# Mutating an antibody Fv against a SirA-like protein

The surface covered by this antibody Fv ran along one helix of a SirA-like protein from Bacillales, across a neighbouring strand and into the loop between them. It offered exposed tyrosines, aliphatic patches, acidic side chains and backbone available for hydrogen bonding.

Target sequence: MSIKKQDQVLVSGSLDVRGESCPYPELYTLDAIKQLESGQILEVIADCPQSFINVPESAEKHGHKVLNTVKNGSTSYFYIQVK

Starting Fv: VH: EVQLVESGGGLVQPGGSLRLSCAASGFSFMLYYMNWVRQAPGKGLEWVGEIQYEPRGYTTHYAESVKGRFTISRDDSKNSLYLQMNSLKTEDTAVYYCARTFGGRVRNSLPNDKFDPWGQGTTVTVSS VL: DIVMTQTPLSLSVTPGQPASISCKSSQSLVDSYGYTYLNWVLQKPGQSPQRLIYEVSNRASGVPDRFSGSGSGTDFTLKISRVEAEDVGVYYCMQTLSHLTFGQGTKLEIK

Predicted structure:
């Protein structure tokens, strides 16, 4: 899953938090980033509506780079490079 | 790095009590369910019980073999998990491990080999 | 409770030969998003358990590609294409869909 990508983004890991209420997608994203190394790319998959804004904002607030954000229906895909 | 460190094991007589601790670091402890797993000498891994996180009311579940005798608690401010064992029996003799799990639907495929670590465990011996 | 059943419970393998371990669950391990909560854990002699395979077929970091997992629903398989001396230990399948339960374990030995 993590190395084969539909958006042609090569990811180091993937976090699927669909079904989780806000703010937990944001909190789990920061937790997953804590467990990764600088330069690694995390895919985050969420379907809580506020996550479309909150996940990338929180990642950037903590100094990480949001490489891409894709929305497909109610599901959002975020690609975050760990600082 | 993610670490789980078990402590508090020892030798105790049948009918006695013992309290185990698990210290967690390197992850957001409050976001996880926590579990106790044990392994009797020469035997396989056996789930003992779980405690869920604050959004689920810290609900606990236990294997039938320990229900009514063991109590799981946690302190999120100290990143700590506890197992209170009462009315101990010789069949409770085992190495005890703590383990984290996600509640609900959170799924990880992270490359870090420390994603779901196991500690060294703490040994409980119940013997006359 | 979800019951996990492993076969065989013991394997004795000549180095370089393949090995295969079956794991069956008493109910489907797939959630509504298509995730399968099946993992494999290896306990080497004198050590704590360590993660080997997660979500059916993904190798944990540092696990050689001679290890592969497959299966779906209730039937899962761990294969080692060529067994090496370092592979000795007890292999457990483990599910995390409902609590955390384990198969009985499969002890792998070298002939």
């Amino acid at each position: 899953m993590s190395i084969k990508k539909q958006d042609q983004v090569l990811v180091s890991g993937s976090l699927d938090v669909r079904g989780e209420s806000c703010p937990y997608p944001e909190l789990y994203t920061l937790d997953a980033i804590k467990q990764l190394e600088s330069g690694q790319i995390l895919e985050v998959i969420a379907d809580c509506p506020q996550s479309f804004i909150n996940v990338p904002e929180s990642a950037e607030k903590h100094g990480h780079k949001v490489l891409n954000t894709v929305k497909n229906g109610s599901t959002s895909y975020f690609y975050i490079q760990v600082k | 790095e993610v670490q789980l460190v078990e402590s508090g094991g020892g030798l105790v007589q049948p009918g006695g009590s013992l309290r185990l601790s698990c210290a967690a670091s390197g992850f957001s402890f409050m976001l996880y369910y926590m579990n106790w797993v044990r392994q009797a000498p020469g035997k396989g891994l056996e789930w003992v019980g779980e405690i869920q996180y604050e959004p689920r009311g810290y609900t606990t579940h236990y294997a039938e073999s320990v229900k009514g005798r063991f109590t799981i608690s946690r302190d999120d401010s100290k990143n700590s998990l506890y197992l209170q064992m009462n009315s101990l029996k010789t069949e409770d003799t085992a190495v005890y491990y703590c383990a984290r799990t996600f509640g609900g639907r959170v799924r990880n495929s992270l490359p870090n080999d420390k994603f779901d670590p196991w500690g060294q465990g703490t040994t409980v011996t119940v013997s006359s | 409770d979800i019951v996990m059943t492993q076969t065989p419970l013991s394997l004795s393998v000549t180095p370089g030969q393949p090995a295969s371990i079956s794991c069956k669950s008493s109910q489907s391990l797939v959630d509504s998003y298509g995730y399968t909560y099946l993992n494999w854990v290896l306990q080497k002699p004198g050590q704590s358990p360590q993660r080997l395979i997660y979500e059916v077929s993904n190798r944990a970091s540092g696990v050689p590609d001679r290890f592969s997992g497959s299966g779906s629903g209730t039937d899962f398989t761990l294969k080692i294409s060529r067994v090496e001396a370092e592979d000795v230990g007890v292999y457990y399948c483990m599910q995390t869909l409902s609590h955390l339960t384990f198969g009985q374990g499969t002890k792998l030995e070298i002939k």

Every structure and binding effect described here was predicted by computation, and none was measured. Numbering is sequential along each chain. Binder residues carry the prefix VH or VL, and all others belong to the target.

At the start, CDR-H1 lay on the helix around Y28 and D31, CDR-H3 paired with the strand at S14 and D16, and VL Y33 rested on R18 and G19. Each mutant was made from the running best and compared with it.

## VH V106H

VH V106H scored below the starting design. The valine had nestled against V17, E20 and Y28. Histidine still touched V17 and Y28 and formed hydrogen bonds to E20, but these apparently did not make up for putting a larger, polar ring in a partly hydrophobic spot.

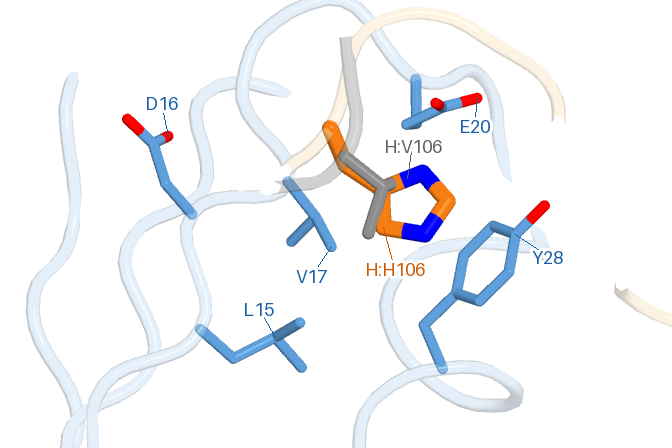
VH V106H beside L15, D16, V17, E20 and Y28, with the old side chain gray, the new one orange and target residues blue. Each close-up shows one of several predicted models, with close polar atoms joined by dashes; some don't hold up in repeat predictions, and the text doesn't count them.

## VH G57N

VH G57N scored level with the starting design. Neither glycine nor asparagine made a lasting contact from this CDR-H2 position, so the added amide seemed to have nothing to bind.

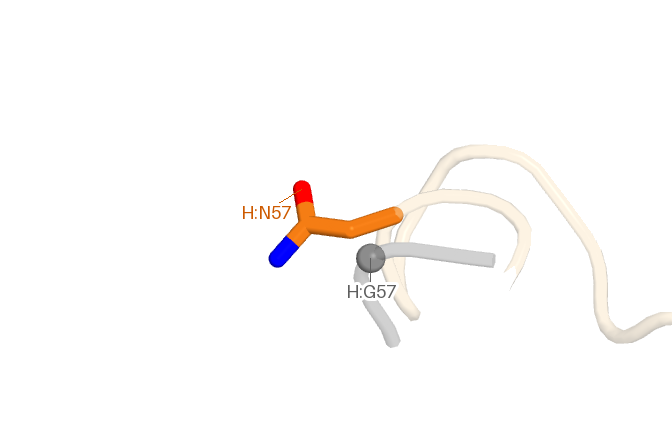
VH G57N, with no target residue near enough to draw.

## VH R105H

The score also held steady with VH R105H. The arginine had bonded to E20 through its own backbone, and histidine did the same, which probably explained why the exchange mattered so little.

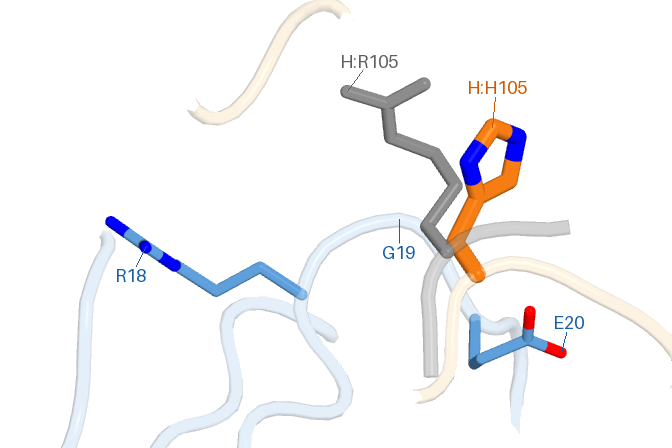
VH R105H near target R18, G19 and E20.

## VH R107Q

VH R107Q scored neither above nor below the running best. Glutamine preserved the backbone pairing with D16 but gave up the salt bridge and packing there, while removing a positive charge from beside R18. VH R105 took over both the salt bridge and the awkward proximity to R18, which may have left the balance unchanged.

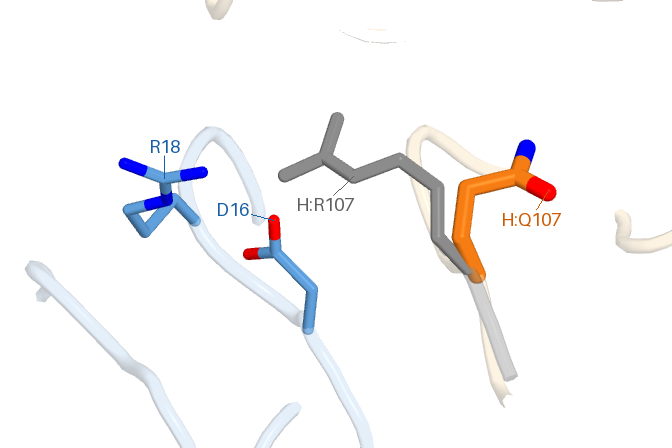
VH R107Q with target D16 and R18.

## VH S28F

VH S28F scored above the starting design and became the running best. Serine had made hydrogen bonds to D31 and K34. Phenylalanine lost those side-chain bonds, kept the backbone bond to D31, and lay against L30, D31 and K34. Exposed hydrogen bonds compete with water, and even charged residues have carbon surface to cover, so a nonpolar group plausibly suited this stretch of helix better.

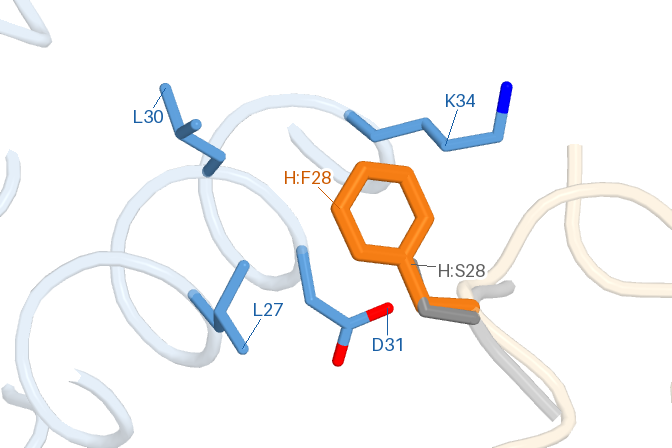
VH S28F alongside target L27, L30, D31 and K34.

## VH R105S

On that new background, VH R105S scored about the same. Serine retained the backbone bond to E20 and added hydrogen bonds to E20 and the backbone of R18. The extra bonds brought no predicted benefit, perhaps because they merely replaced bonds to water, and arginine stayed.

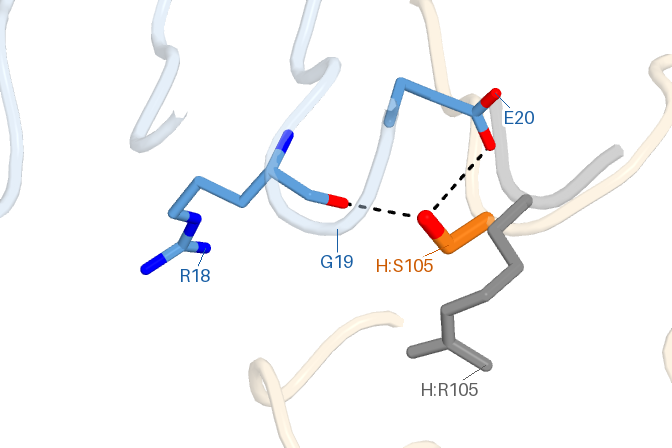
VH R105S near target R18, G19 and E20.

## VH L31I

VH L31I dropped below the running best. Isoleucine touched the same residues as leucine, namely Y24, L27, Y28 and D31, and kept the backbone bond to Y28. Around it, VH F28 and VH Y53 gained contacts, while VH V2, VH F27 and VH Y32 lost theirs with Q35. Branching next to the backbone may have altered how the loop sat on the helix.

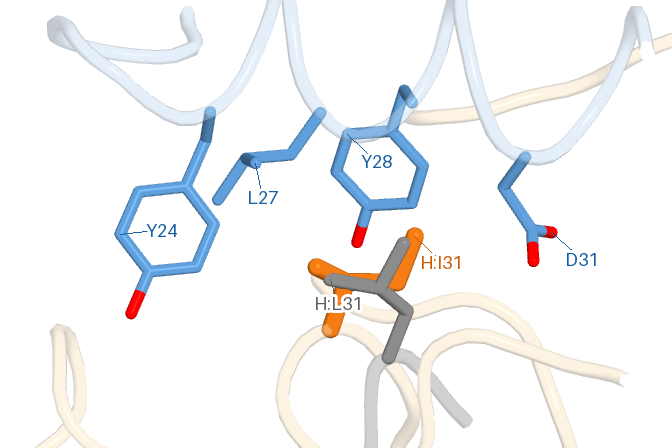
VH L31I among target Y24, L27, Y28 and D31.

## VL S98E

VL S98E left the score essentially where it was. This CDR-L3 position had no persistent contact as serine or glutamate, so the new charge presumably lay too far from the target to matter.

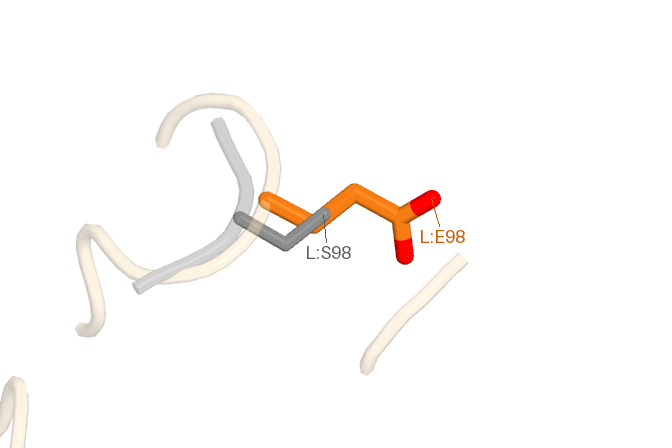
VL S98E, with no target residue within drawing distance.

## VH F27G

The VH F27G mutant scored below the running best. Phenylalanine had leaned on Q35, whereas glycine only grazed D31, and VH V2, VH Y32 and VH R100 also let go of Q35. An aromatic residue here commonly supports the fold of CDR-H1, so flexible glycine may have loosened the loop.

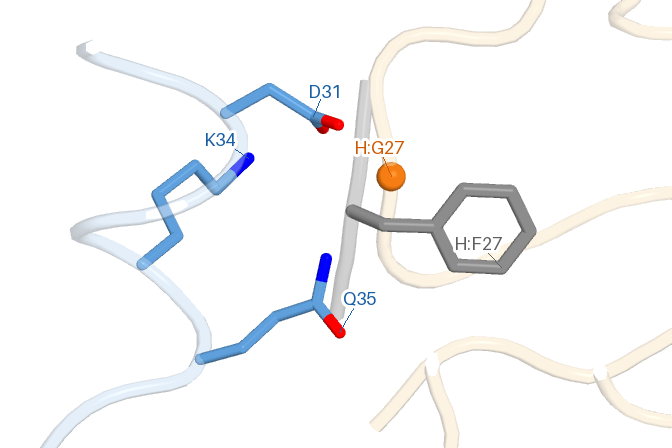
VH F27G with target D31, K34 and Q35.

## VH P111Q

VH P111Q scored on a par with the running best. Proline had touched S12, and glutamine found no regular partner. Several contacts with Q35 disappeared while others formed with L15, D16 and E20, suggesting a rearrangement whose gains and losses roughly cancelled.

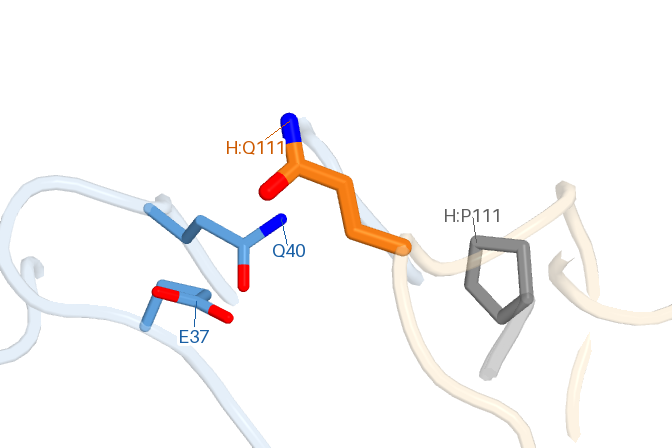
VH P111Q near target E37 and Q40, with the old binder laid onto the new pose.

## VH Y53R

VH Y53R scored above the running best and was carried forward with VH S28F. Tyrosine had only brushed Y28. Arginine hydrogen-bonded to that residue and formed a salt bridge with E20. Its reach and positive charge probably suited this acidic spot well enough to outweigh losses elsewhere, including the backbone bonds from VH G103 to Y28 and from VH R105 to E20.

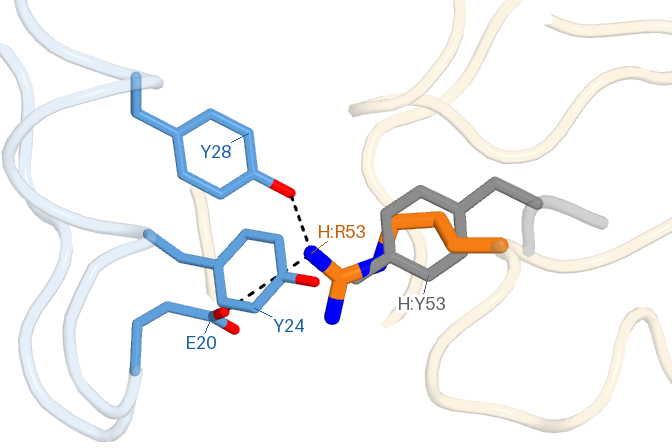
VH Y53R with target E20, Y24 and Y28.

## VH V106Y

With VH V106Y, the score fell below the running best. Tyrosine abandoned valine's contacts with V17, E20 and Y28 and settled against L15 instead. Together with the histidine result, this suggested a site that accommodated a compact aliphatic group better than a ring.

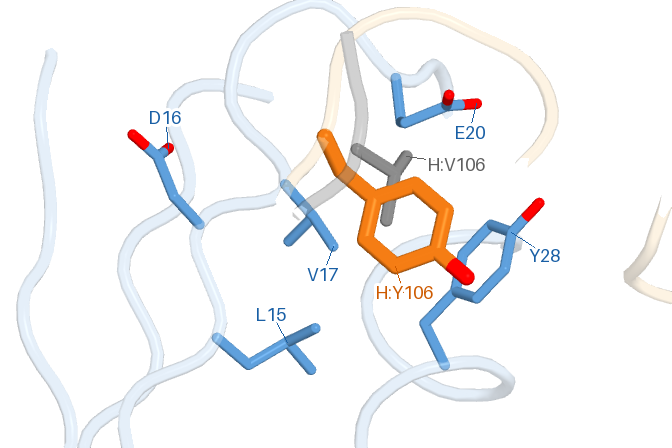
VH V106Y beside target L15, D16, V17, E20 and Y28.

## VH F102N

VH F102N scored much like the running best. The phenylalanine ring had rested on Y28, and asparagine made no stable contact. VH R53 now packed against Y28, however, and may have compensated for the missing ring.

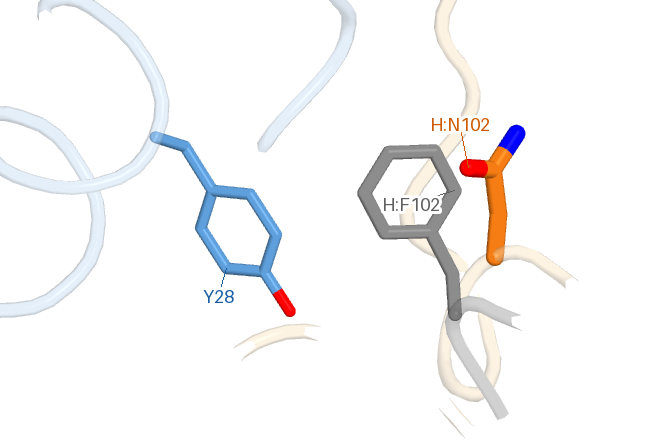
VH F102N next to target Y28.

## VH L110I

VH L110I made no clear difference to the score. Both isomers contacted A32 and L36, so this hydrophobic patch seemed to accept either shape. VH V2, VH Y32 and VH R100 lost contact with Q35 as the backbone of VH G26 gained it, suggesting that those particular contacts were replaceable.

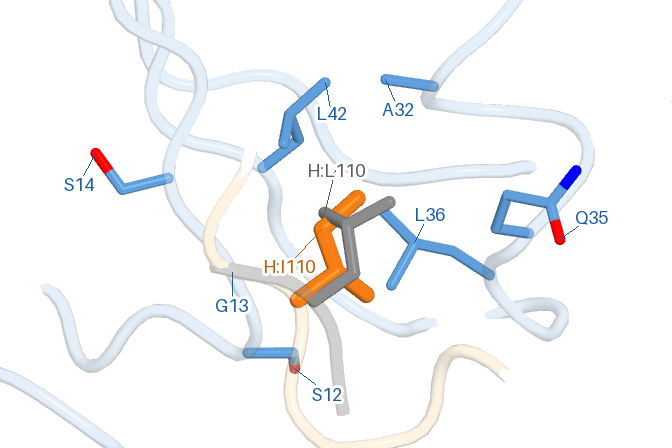
VH L110I among target S12, G13, S14, A32, Q35, L36 and L42.

## VH F28N

VH F28N came in below the running best. Asparagine held on to D31, through both packing and the backbone bond, but did not reach L30 or K34. As with the original serine, a small polar side chain appeared less suited to this helical surface.

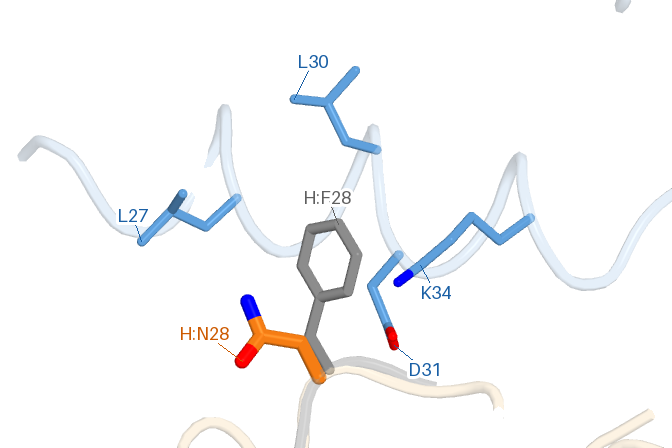
VH F28N alongside target L27, L30, D31 and K34.

## VH S109R

VH S109R scored above the running best and joined the two retained mutations. Arginine kept serine's backbone pairing with S14 and also packed against that residue. Nearby, VH R107 gained contacts with D16, VH V106 exchanged E20 for L15, and VL Y35 lost a bond to D16. The new arginine formed no salt bridge, so the gain may have come from a closer fit along the strand.

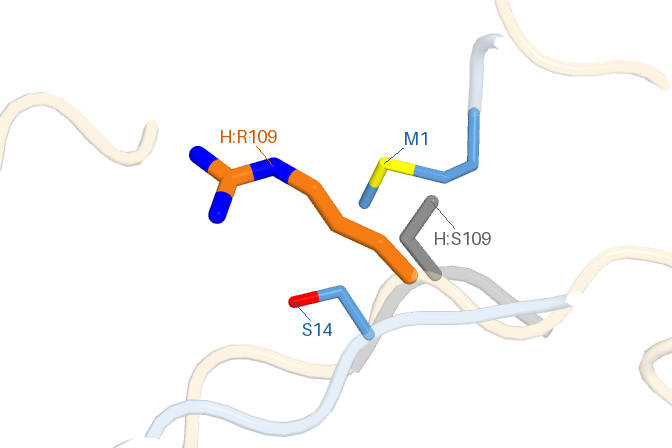
VH S109R with target M1 and S14.

## VH F28I

VH F28I scored level with the running best, and phenylalanine stayed. Isoleucine kept the D31 contacts and lost those with L30 and K34, just as asparagine had, while VL Y33 gained a bond to the G19 backbone. The contacts at the mutated position therefore did not explain why isoleucine was tolerated. Hydrophobic character may have mattered more than reach.

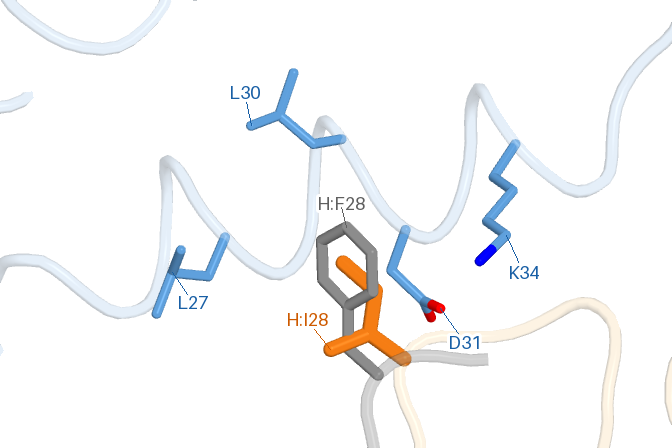
VH F28I alongside target L27, L30, D31 and K34.

## VH L110F

VH L110F scored below the running best. Phenylalanine retained leucine's contacts with G13 and A32 and added Q35. Along the strand, though, VH V106 left L15 for E20, and VH R107 lost packing and a hydrogen bond at D16, where VH R105 gained a salt bridge. The bulkier ring may have nudged CDR-H3 out of its preferred fit.

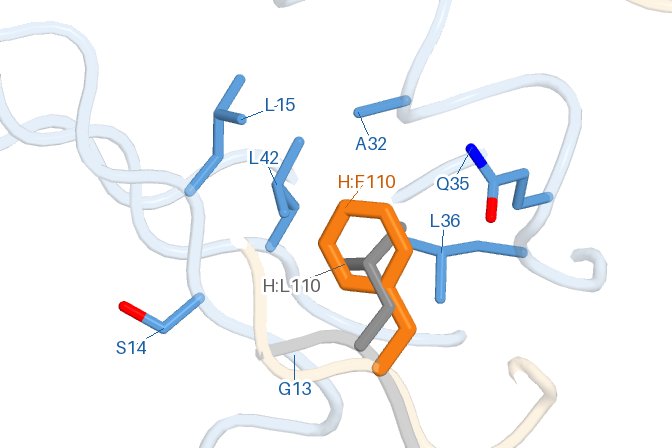
VH L110F among target G13, S14, L15, A32, Q35, L36 and L42.

## VH S28F, Y53R and S109R together

The best design overall carried these three mutations. It scored far above the starting Fv, and its interface was predicted with confidence.

Final Fv: VH: EVQLVESGGGLVQPGGSLRLSCAASGFFFMLYYMNWVRQAPGKGLEWVGEIQREPRGYTTHYAESVKGRFTISRDDSKNSLYLQMNSLKTEDTAVYYCARTFGGRVRNRLPNDKFDPWGQGTTVTVSS VL: DIVMTQTPLSLSVTPGQPASISCKSSQSLVDSYGYTYLNWVLQKPGQSPQRLIYEVSNRASGVPDRFSGSGSGTDFTLKISRVEAEDVGVYYCMQTLSHLTFGQGTKLEIK

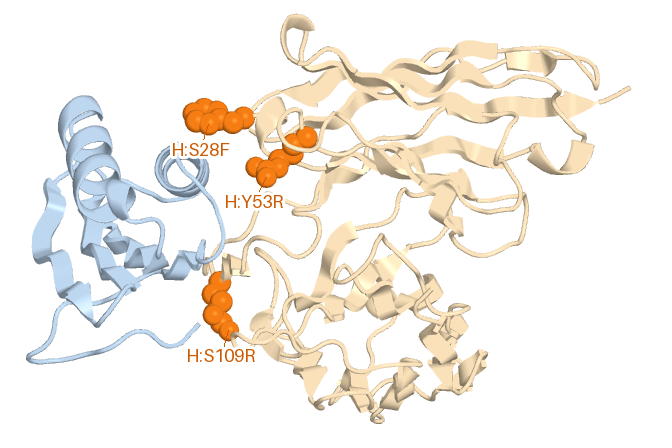
The whole final complex, with the target pale blue, the binder pale orange and the side chains of VH S28F, Y53R and S109R as orange spheres.

## What this target asked of a binder

On the helix, the predictions favored a hydrophobic side chain, phenylalanine or isoleucine, at VH 28 beside D31, and leucine at VH 31 across Y24, L27 and Y28. They also favored arginine at VH 53, linking E20 with Y28.

Along the strand, the modelled interface rested on backbone pairing from VH 107 to D16 and from VH 109 to S14, with arginine preferred over serine at VH 109. Aliphatic residues flanked that pairing: compact valine at VH 106, and leucine or isoleucine at VH 110. The substitutions tried at VH 57, VH 102, VH 105, VH 107, VH 111 and VL 98 changed little.

The predictions argued against rings at VH 106 or VH 110, small polar residues at VH 28, isoleucine at VH 31 and glycine at VH 27. Extra hydrogen bonds alone were no guarantee of stronger predicted binding. The favored binder covered the helix with nonpolar side chains, met E20 with a positive charge, and kept CDR-H3 close against the strand.